Scientist: The target is a PilZ domain-containing protein from Hoeflea: MQPKKHALTQLGENRSPNRVYARRDTNCPVIVHVRKRNAEERIAVPSWMVNICEDGCLITSDYLPYKVEDVYIIIPGFGSKVHGLVKNQGKFTLNIKFSTLLPADIVDKVARIKTIAKT

The starting nanobody, numbered sequentially along its chain, is: EVQLVESGGGLVQPGGSLTLSCAASGFTFSIAIMAWYRQAPGKKRELVAGVLSRGLTHYMDSVKGRFTISRDNAKNSVYLQMNSLRAEDTAVYYCAANVEVNGVTLRTYWGQGTLVTVSS

This is the structural model for those sequences.
């Protein structure tokens, strides 16, 4: 079955009514440079990216400051950092909306960073 | 120069235990994402376990409950305790460091590997 942009919930476990793009699971190590609301300083936070799509990702970490407003994400093999705004923050999680859509081929490359090691 | 040096591999009976160690140098260890990978003959290299700078761990399903990854940031070292070993765990085990480069990307550095053989 082909996904349609009008069928926001047809792709399994991510049932958000606003989601247009299918999330690809990943196990991608990332460094997230977080900025708290009203701060200029960023703190580098080593993290795991759990899933990604063209407009966002889910990050898990073992440390997050309160009230993270935006991030830059450093991704393996990607030649520029990715900016995003925090949609929702848990104790150890960040739901990120990217400021600019990522191309699908970049998302697919990142999603392949799971159990496959460089050879 | 980044260096990762694995040790602790060897021949062990099924059900036995081994501890792998990895000594790291040449990068800021405390903010690197450390991991163990393995590669069996004829198979792709796969992530076994990873650990973030403050100790949050991740494991592949087949090793959960049997393997424990840990790190000691003061000693720039990462460890893999392997218990209840099975023939399927036979592989070359690689220490890996994921290190931020130029503020824009992560680069993965690899050790040379240490062989673990689980055989009767």
């Amino acid at each position: 079955m082909q996904p349609k942009k009008h069928a926001l919930t047809q792709l399994g476990e991510n049932r958000s009514p606003n989601r247009v793009y299918a999330r690809r699971d990943t196990n991608c190590p990332v460094i997230v440079h977080v900025r708290k609301r009203n701060a200029e300083e960023r703190i580098a936070v080593p993290s795991w990216m759990v899933n990604i799509c063209e407009d966002g990702c889910l990050i898990t970490s073992d440390y997050l400051p309160y009230k993270v407003e935006d991030v830059y994400i450093i991704i393996p093999g990607f030649g520029s950092k990715v900016h995003g705004l925090v949609k929702n923050q848990g104790k150890f999680t960040l739901n990120i909306k990217f400021s600019t859509l990522l191309p699908a081929d970049i998302v697919d490359k990142v999603a392949r960073i799971k159990t496959i090691a460089k050879t | 120069e980044v260096q990762l040096v694995e040790s602790g591999g060897g021949l062990v009976q099924p059900g036995g235990s081994l501890t792998l160690s990895c000594a790291a140098s040449g990068f800021t260890f405390s903010i690197a994402i450390m991991a163990w990978y393995r590669q069996a003959p004829g198979k792709k290299r796969e992530l076994v376990a990873g650990v973030l700078s403050r100790g949050l761990t991740h494991y592949m399903d087949s090793v959960k409950g049997r393997f424990t990854i840990s790190r000691d940031n003061a000693k720039n070292s990462v460890y893999l305790q392997m218990n209840s070993l099975r023939a399927e765990d036979t592989a070359v085990y690689y220490c890996a460091a994921n290190v931020e480069v130029n503020g824009v990307t992560l680069r993965t550095y690899w050790g040379q590997g240490t062989l673990v053989t689980v055989s009767s």

All structures and binding outcomes here are computed rather than measured.

The first step makes the binder replacements Gly50→Trp and Leu56→Asn in CDR2. Gly50 grazes target Trp48, while Leu56 rests on target Ser61 and Asp62. Is predicted binding tightened or loosened?

Colleague: Loosened greatly, by the look of the prediction. Trp50 reaches target Pro29 and Trp48, but binder Leu52 loses target Pro46 and Trp48, and Asn56 gives up Ser61. The bulky indole may displace useful packing. The starting nanobody remains the working design.

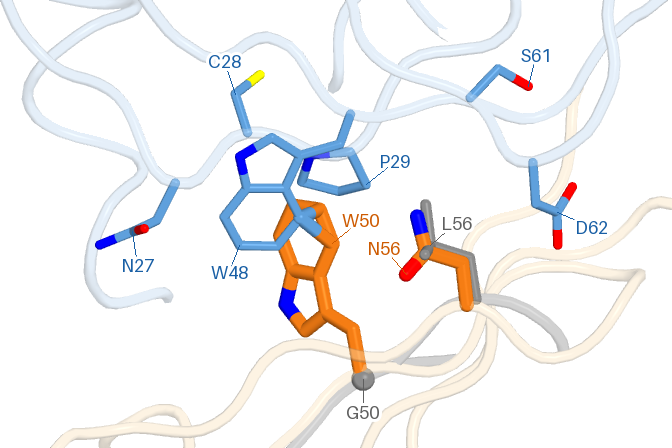
Leu56→Asn and Gly50→Trp, old side chains gray and new ones orange, with target Pro29, Trp48, Ser61 and Asp62 in blue. Throughout, dashed lines are the polar contacts of just the one model drawn; the discussion ignores those that don't recur across predictions.

Scientist: Would Val51→Leu, Asn98→Ser and Thr105→Ser be expected to leave the nanobody binding any differently? Val51 brushes target Trp48, Asn98 meets target Pro29, and Thr105 hydrogen-bonds to the target backbone at Gly77 and Phe78.

Colleague: Yes, more weakly, in the prediction. Leu51 and Ser98 keep similar contacts, but Ser105 loses those hydrogen bonds. Threonine's methyl group may help orient its hydroxyl.

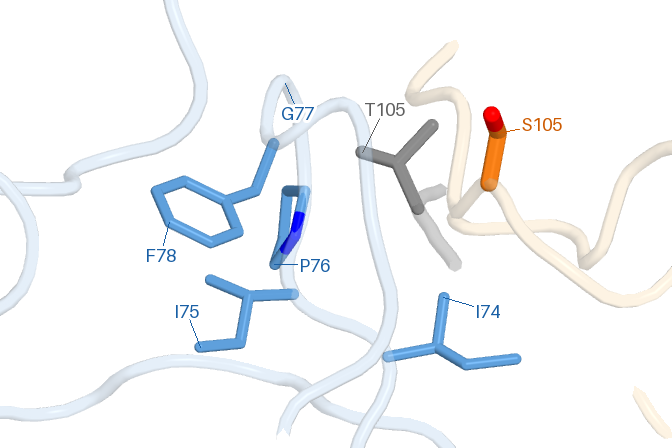
Thr105→Ser beside target Ile74, Gly77 and Phe78.

Scientist: Take Leu56→Arg, His58→Arg and Gly103→Pro. Leu56 lies on target Ser61 and Asp62, His58 contacts target Asn27 and Trp48, and Gly103 skims target Ile74 and Lys81. Beneficial, detrimental or neutral?

Colleague: Beneficial, as modelled, so all three enter the working design. Arg56 adds a hydrogen bond to the target's Ser61 backbone and reaches its Phe92. Arg58 keeps the Asn27 hydrogen bond and Trp48 packing. Pro103 still makes little contact but may stiffen CDR3, where Val104 gains target Lys81. Any of the three could contribute.

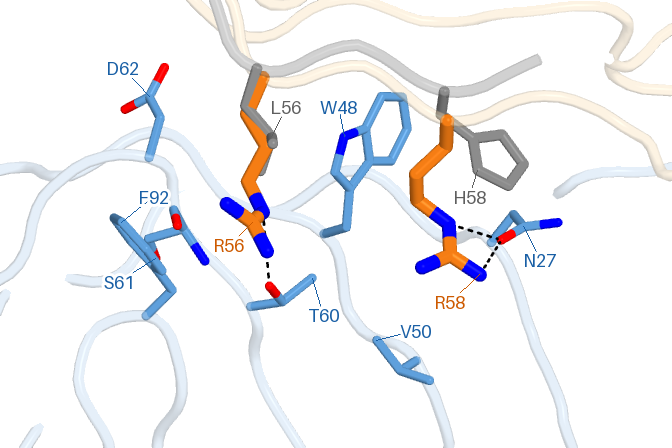
Leu56→Arg and His58→Arg with target Asn27, Trp48, Ser61, Asp62 and Phe92.

Scientist: Do Ser53→Arg, Arg56→Leu and Glu100→Arg bring stronger predicted binding than the working design's? Ser53 grazes target Pro46 and Asp62, Arg56 engages target Ser61, Asp62 and Phe92, and Glu100 touches target Ile31 and hydrogen-bonds to target His33.

Colleague: No, predicted binding weakens sharply. No reliable arrangement of the complex emerges, so there are no contacts to explain it. Reversing the charge beside His33 is one possible cause.

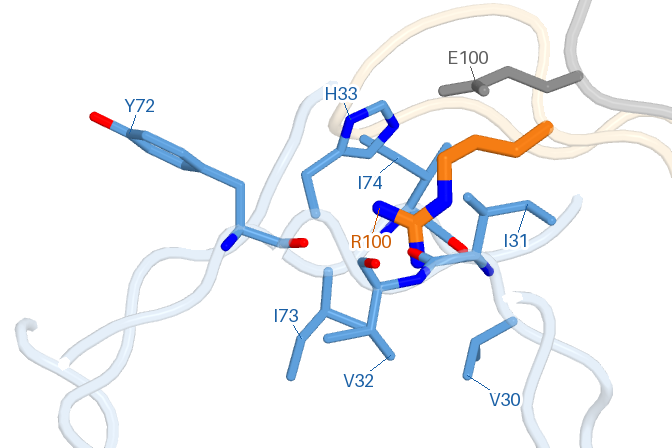
Glu100→Arg, laid onto the earlier design's pose, near target Ile31, His33 and Ile74.

Scientist: Which way does modelled binding move with Ala32→Leu and Val104→Ala? Ala32 has no lasting target contact, and Val104 leans on target Ser80 and Lys81.

Colleague: Downward, by the computation. Leu32 finds no steady partner, and Ala104 only brushes target Ile74. The lost valine packing seems to go uncompensated in this version of the loop.

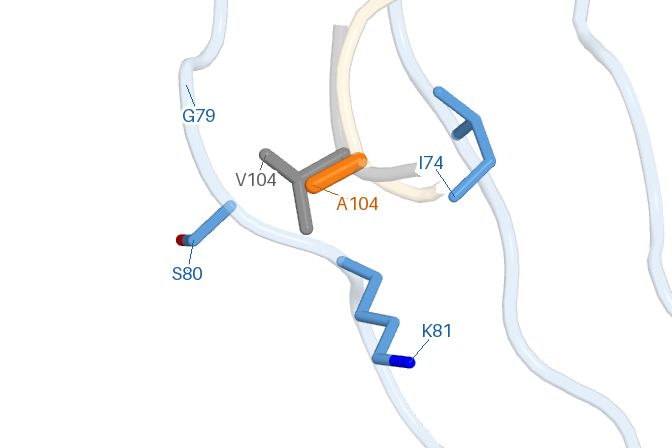
Val104→Ala near target Ile74, Ser80 and Lys81.

Scientist: Next come Ser53→Asn, Arg54→Glu and Glu100→Arg. Ser53 skims target Pro46 and Asp62, Arg54 lies against target Asp62 and Tyr63, and Glu100 bonds to target His33. Is computed binding tightened or loosened?

Colleague: Much loosened, the prediction suggests, and the binder cannot be placed with confidence. Asp62 might repel Glu54. This step and the earlier one containing Arg100 both lose a defined pose, though neither isolates it.

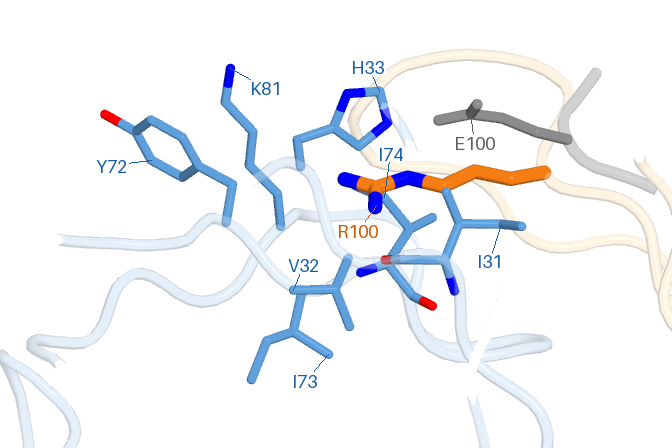
Glu100→Arg, laid onto the earlier design's pose, with target His33, Tyr72 and Lys81.

Scientist: Would Arg58→Phe, Glu100→Ala and Val104→Ala alter predicted binding? Arg58 and Glu100 hydrogen-bond to target Asn27 and His33 respectively, and Val104 meets target Ser80 and Lys81.

Colleague: Yes, it is expected to weaken. Phe58 keeps target Trp48, but both hydrogen bonds and the valine packing disappear. The pose shifts, and binder Leu52 loses target Pro46 and Ser47. A new backbone bond from Pro103 to target His33 apparently cannot compensate.

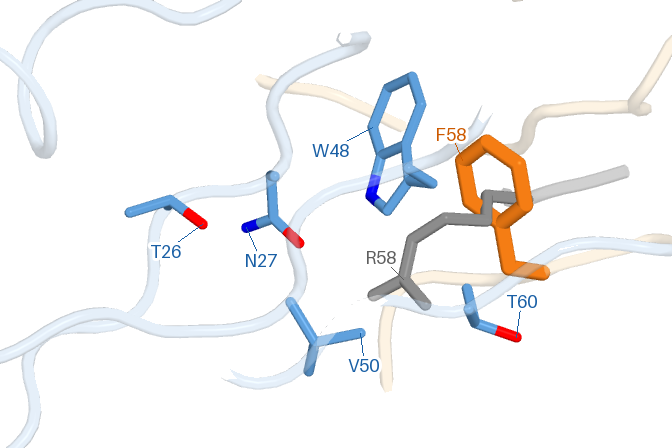
Arg58→Phe beside target Asn27, Trp48 and Val50.

Scientist: How would you label Ala32→Leu with Val99→Thr: beneficial, detrimental or neutral? Neither old residue touches the target consistently.

Colleague: Detrimental, as computed. Leu32 now reaches target Ile31 and Pro46, binder Glu100 loses that same Ile31, and Thr99 has no steady partner. The framework even gains contacts, so the interface offers no clear explanation.

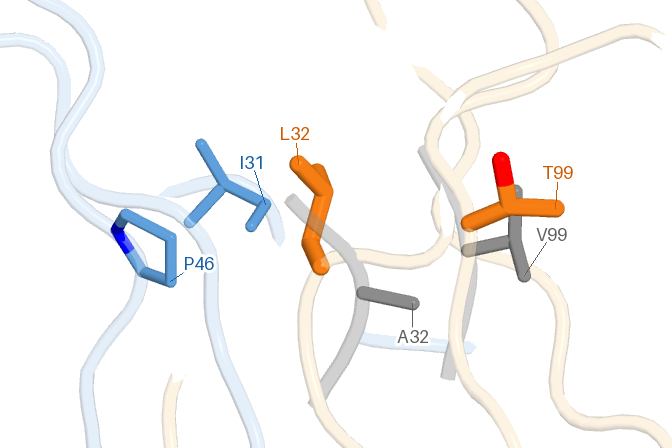
Ala32→Leu and Val99→Thr with target Ile31 and Pro46.

Scientist: Do Ile31→Leu, Arg56→Ile and Val104→Ile strengthen predicted binding? The binder's Ile31 grazes the target's Ile31 and Pro46, Arg56 holds target Ser61, Asp62 and Phe92, and Val104 rests on target Ser80 and Lys81.

Colleague: No, modelled binding weakens. Leu31 brushes Pro46, Ile104 keeps only Lys81, and Ile56 touches Asp62 without hydrogen bonds. A side chain branching so close to the backbone may fit position 56 poorly.

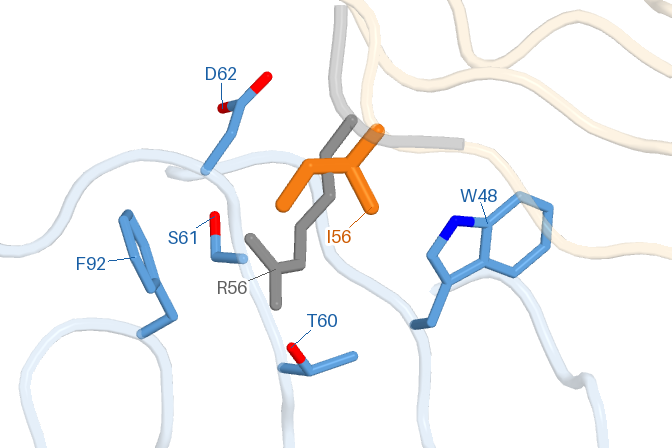
Arg56→Ile near target Ser61, Asp62 and Phe92.

Scientist: What is the direction for Leu52→Ile, Asn98→Val and Glu100→Asp? Leu52 nestles among target Pro46, Ser47, Trp48, Ser61 and Asp62. Asn98 meets target Pro29, and Glu100 contacts target Ile31 and His33.

Colleague: Steeply downward, in the prediction. Ile52 keeps the same partners, Val98 scarcely reaches Pro29, and the shorter Asp100 bonds to His33 but loses target Ile31. These modest changes do not readily explain so large a drop.

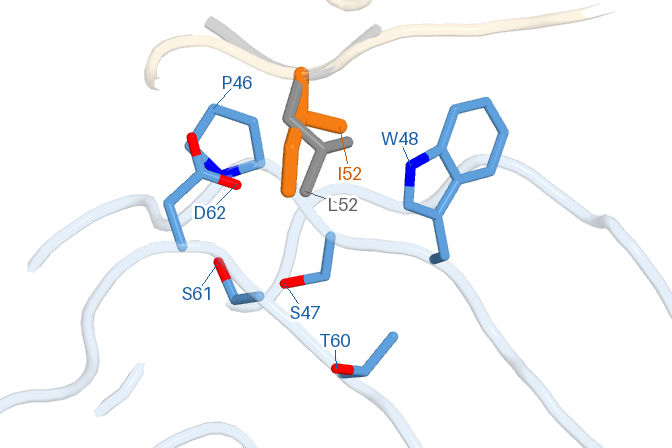
Leu52→Ile among target Pro46, Ser47, Trp48, Ser61 and Asp62.

Scientist: With Ile33→Leu, Arg58→Leu and Leu106→Val, is binding expected to tighten or loosen? Ile33 sits on target Pro29, Pro46 and Trp48, Arg58 bonds to target Asn27, and Leu106 covers target Val30, Ile31, Ile74 and Pro76.

Colleague: It loosens greatly, as modelled. Leu33 loses Pro46, Leu58 cannot make the Asn27 bond, and the shorter Val106 loses Val30. These surfaces probably need a particular shape and reach as well as hydrophobicity.

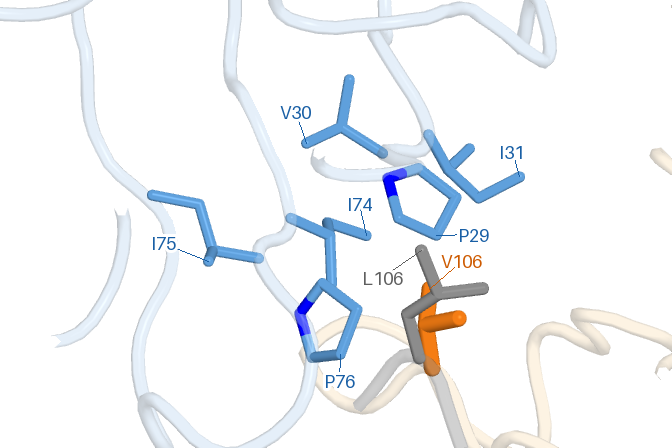
Leu106→Val against target Val30, Ile31, Ile74 and Pro76.

Scientist: Would the modelled binder hold any differently with Ile33→Tyr and Val104→Leu? Ile33 contacts target Pro29, Pro46 and Trp48, and Val104 contacts target Ser80 and Lys81.

Colleague: Yes, far more weakly, by the computation. Tyr33 gains a hydrogen bond to Trp48 but loses Pro46, and Leu104 retains only Lys81. Binder Arg56 also stops packing against target Ser61. The aromatic ring may be too large for the space isoleucine fills.

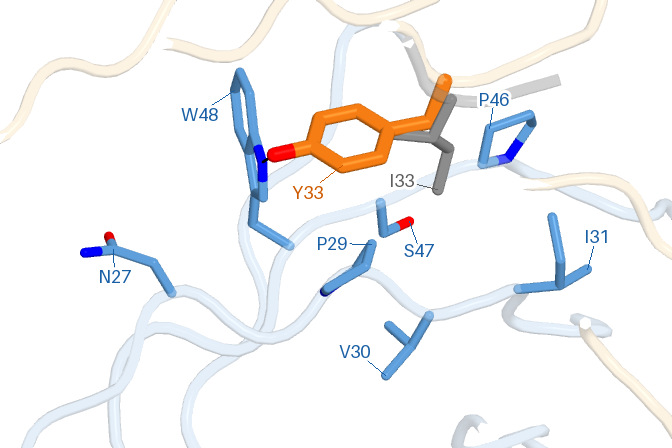
Ile33→Tyr beside target Pro29, Pro46 and Trp48.

Scientist: Consider Glu100→Ala, Thr105→Gly and Leu106→Met. Glu100 bonds to target His33, Thr105 now just skims target Ile74, and Leu106 covers target Val30, Ile31, Ile74 and Pro76. Beneficial, detrimental or neutral?

Colleague: Beneficial, the prediction says, and the working design takes all three. Ala100 gives up the His33 hydrogen bond, but the Gly105 backbone supplies one. Met106 lies on target Ile31, Ile74 and Pro76, and binder Arg56 gains a salt bridge to target Asp62. Glycine's backbone freedom and methionine's flexibility may together let CDR3 settle better.

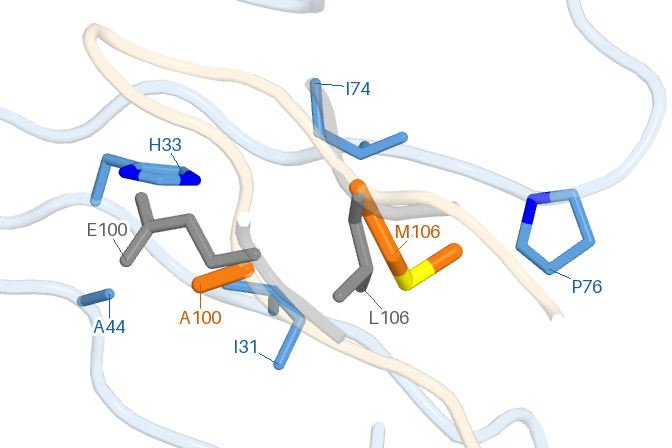
Leu106→Met and Glu100→Ala, with the old binder laid onto the new pose, near target Ile31, His33, Ile74 and Pro76.

Scientist: Do Arg56→Asn, Ala100→Val and Gly105→Ser give stronger computed binding? Arg56 engages target Trp48, Ser61 and Asp62, Ala100 grazes target Ile31, His33 and Ala44, and Gly105 bonds to that His33.

Colleague: No, predicted binding becomes much weaker. The pose shifts, and although Val100 packs against target Ile31, Asn56 touches only Asp62 and Ser105 lacks the His33 bond. Losing anchors in both loops is the likely cost.

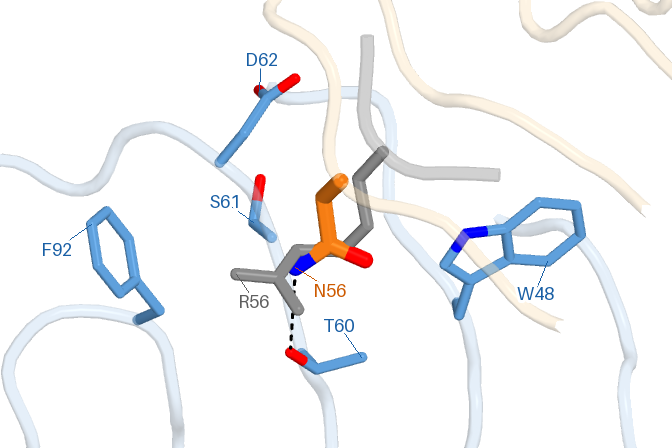
Arg56→Asn with target Trp48, Ser61 and Asp62.

Scientist: Which way does predicted binding go with Arg56→Leu and Val104→Ala? Arg56 contacts target Trp48 and Ser61 and forms the Asp62 salt bridge. Val104 now rests on target His33, Tyr72 and Lys81.

Colleague: Upward: computed binding improves, and both join the working design. Leu56 loses the salt bridge but keeps the backbone bonds to Trp48 and Asp62, packing against both and Ser61. Ala104 retains His33 and Tyr72, while binder Leu47 gains target Trp48 and Arg58 gains target Val50. Both replacements also occur in earlier losing steps, so context probably matters: the repositioned CDR3 now gives alanine something to rest on.

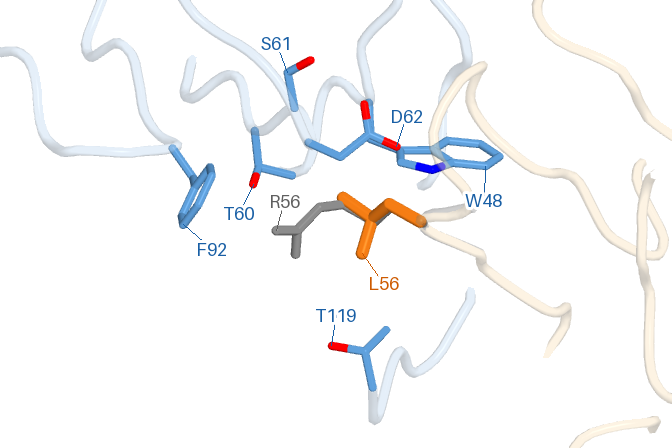
Arg56→Leu beside target Trp48, Ser61 and Asp62.

Scientist: Do Arg58→Glu, Tyr59→Leu and Ala104→Thr tighten or loosen predicted binding? Arg58 lies across target Trp48 and Val50, Tyr59 brushes target Asn27, and Ala104 meets target His33 and Tyr72.

Colleague: They loosen it severely, as modelled, leaving no trustworthy pose to inspect. A shorter, negatively charged side chain may be a poor substitute for Arg58, but that is conjecture.

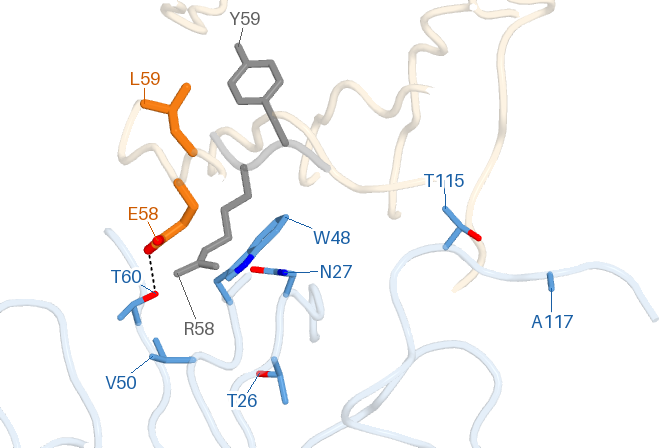
Arg58→Glu and Tyr59→Leu near target Asn27, Trp48 and Val50.

Scientist: Would Asn98→Trp, Val101→Tyr and Ala104→Ile make a difference? Asn98 skims target Pro29 and Ile31, Val101 grazes target His33, and Ala104 sits against target His33 and Tyr72.

Colleague: Yes, far weaker binding is expected. Trp98 packs against target Pro29 and Pro76, Ile104 adds target Arg42 and Lys81, and Tyr101 stays marginal. Yet binder Leu56 loses its bond to target Trp48, Arg58 loses target Val50, and Met106 loses target Val30. Extra bulk in CDR3 may lever the other contacts apart.

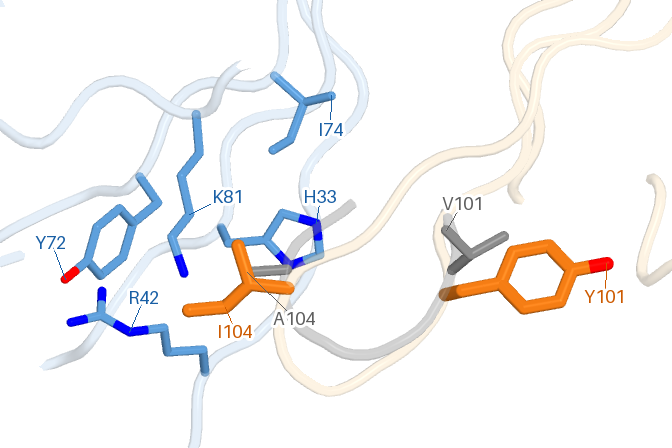
Ala104→Ile and Val101→Tyr with target His33, Arg42, Tyr72 and Lys81.

Scientist: Is Arg58→Lys with Met106→Leu beneficial, detrimental or neutral? Arg58 touches target Trp48 and Val50, and Met106 touches target Val30, Ile31 and Ile74.

Colleague: Strongly detrimental, in the prediction. Lys58 bonds to target Asn27 but leaves Val50, and Leu106 trades Ile74 for target Pro76. Binder Ile33 loses target Val30 and Ile31, and Leu56 loses its Trp48 bond. Preserving charge and hydrophobicity seems insufficient to preserve the fit.

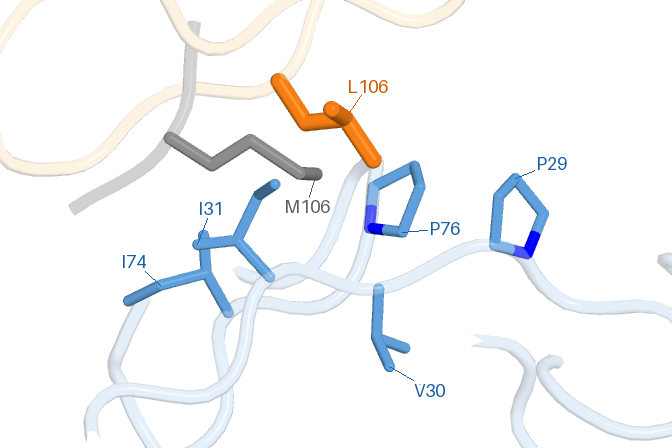
Met106→Leu against target Val30, Ile31, Ile74 and Pro76.

Scientist: Which design comes out best overall?

Colleague: The working design formed by Arg56→Leu and Val104→Ala, which is predicted to bind far better than the start. It carries His58→Arg, Glu100→Ala, Gly103→Pro, Val104→Ala, Thr105→Gly and Leu106→Met, with position 56 back at leucine, and its interface is modelled with confidence.

Its sequence is: EVQLVESGGGLVQPGGSLTLSCAASGFTFSIAIMAWYRQAPGKKRELVAGVLSRGLTRYMDSVKGRFTISRDNAKNSVYLQMNSLRAEDTAVYYCAANVAVNPAGMRTYWGQGTLVTVSS

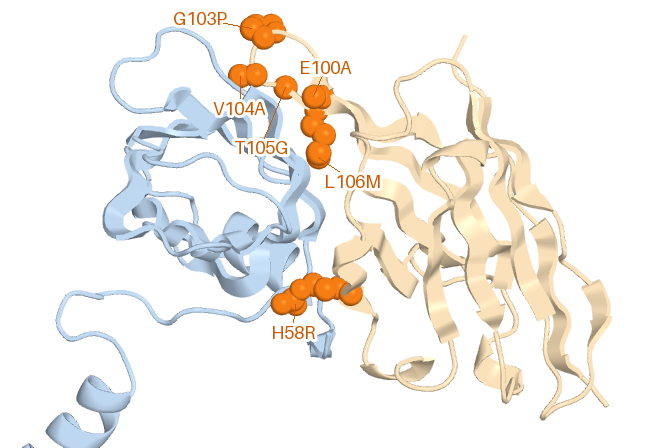
The whole final complex, with the target pale blue, the binder pale orange and the side chains that differ from the start as orange spheres.

Scientist: So what does this target want from a binder?

Colleague: The predictions favor closely fitted packing secured by backbone hydrogen bonds. In CDR2, that means Leu52 and Leu56 against target Trp48, Ser61 and Asp62, with the backbones of Arg54, Gly55 and Leu56 bonding to that aspartate. Arginine also serves at 56, and it is preferred at 58, where its long side chain spans target Trp48 and Val50. Framework Leu47 adds packing against target Asn27 and Trp48.

In CDR1, they favor the compact, aliphatic Ile33 on target Pro29, Val30, Ile31 and Pro46. In CDR3, they favor small residues, Ala100, Ala104 and Gly105, around Pro103, with the backbone bonding to target His33 and a flexible Met106 covering target Val30, Ile31 and Ile74.

They disfavor designs with large aromatics at binder positions 33, 50 or 98, asparagine or isoleucine at 56, or charge reversals at 54, 58 or 100. Every step combines replacements, so these preferences are inferences that depend on the surrounding loops.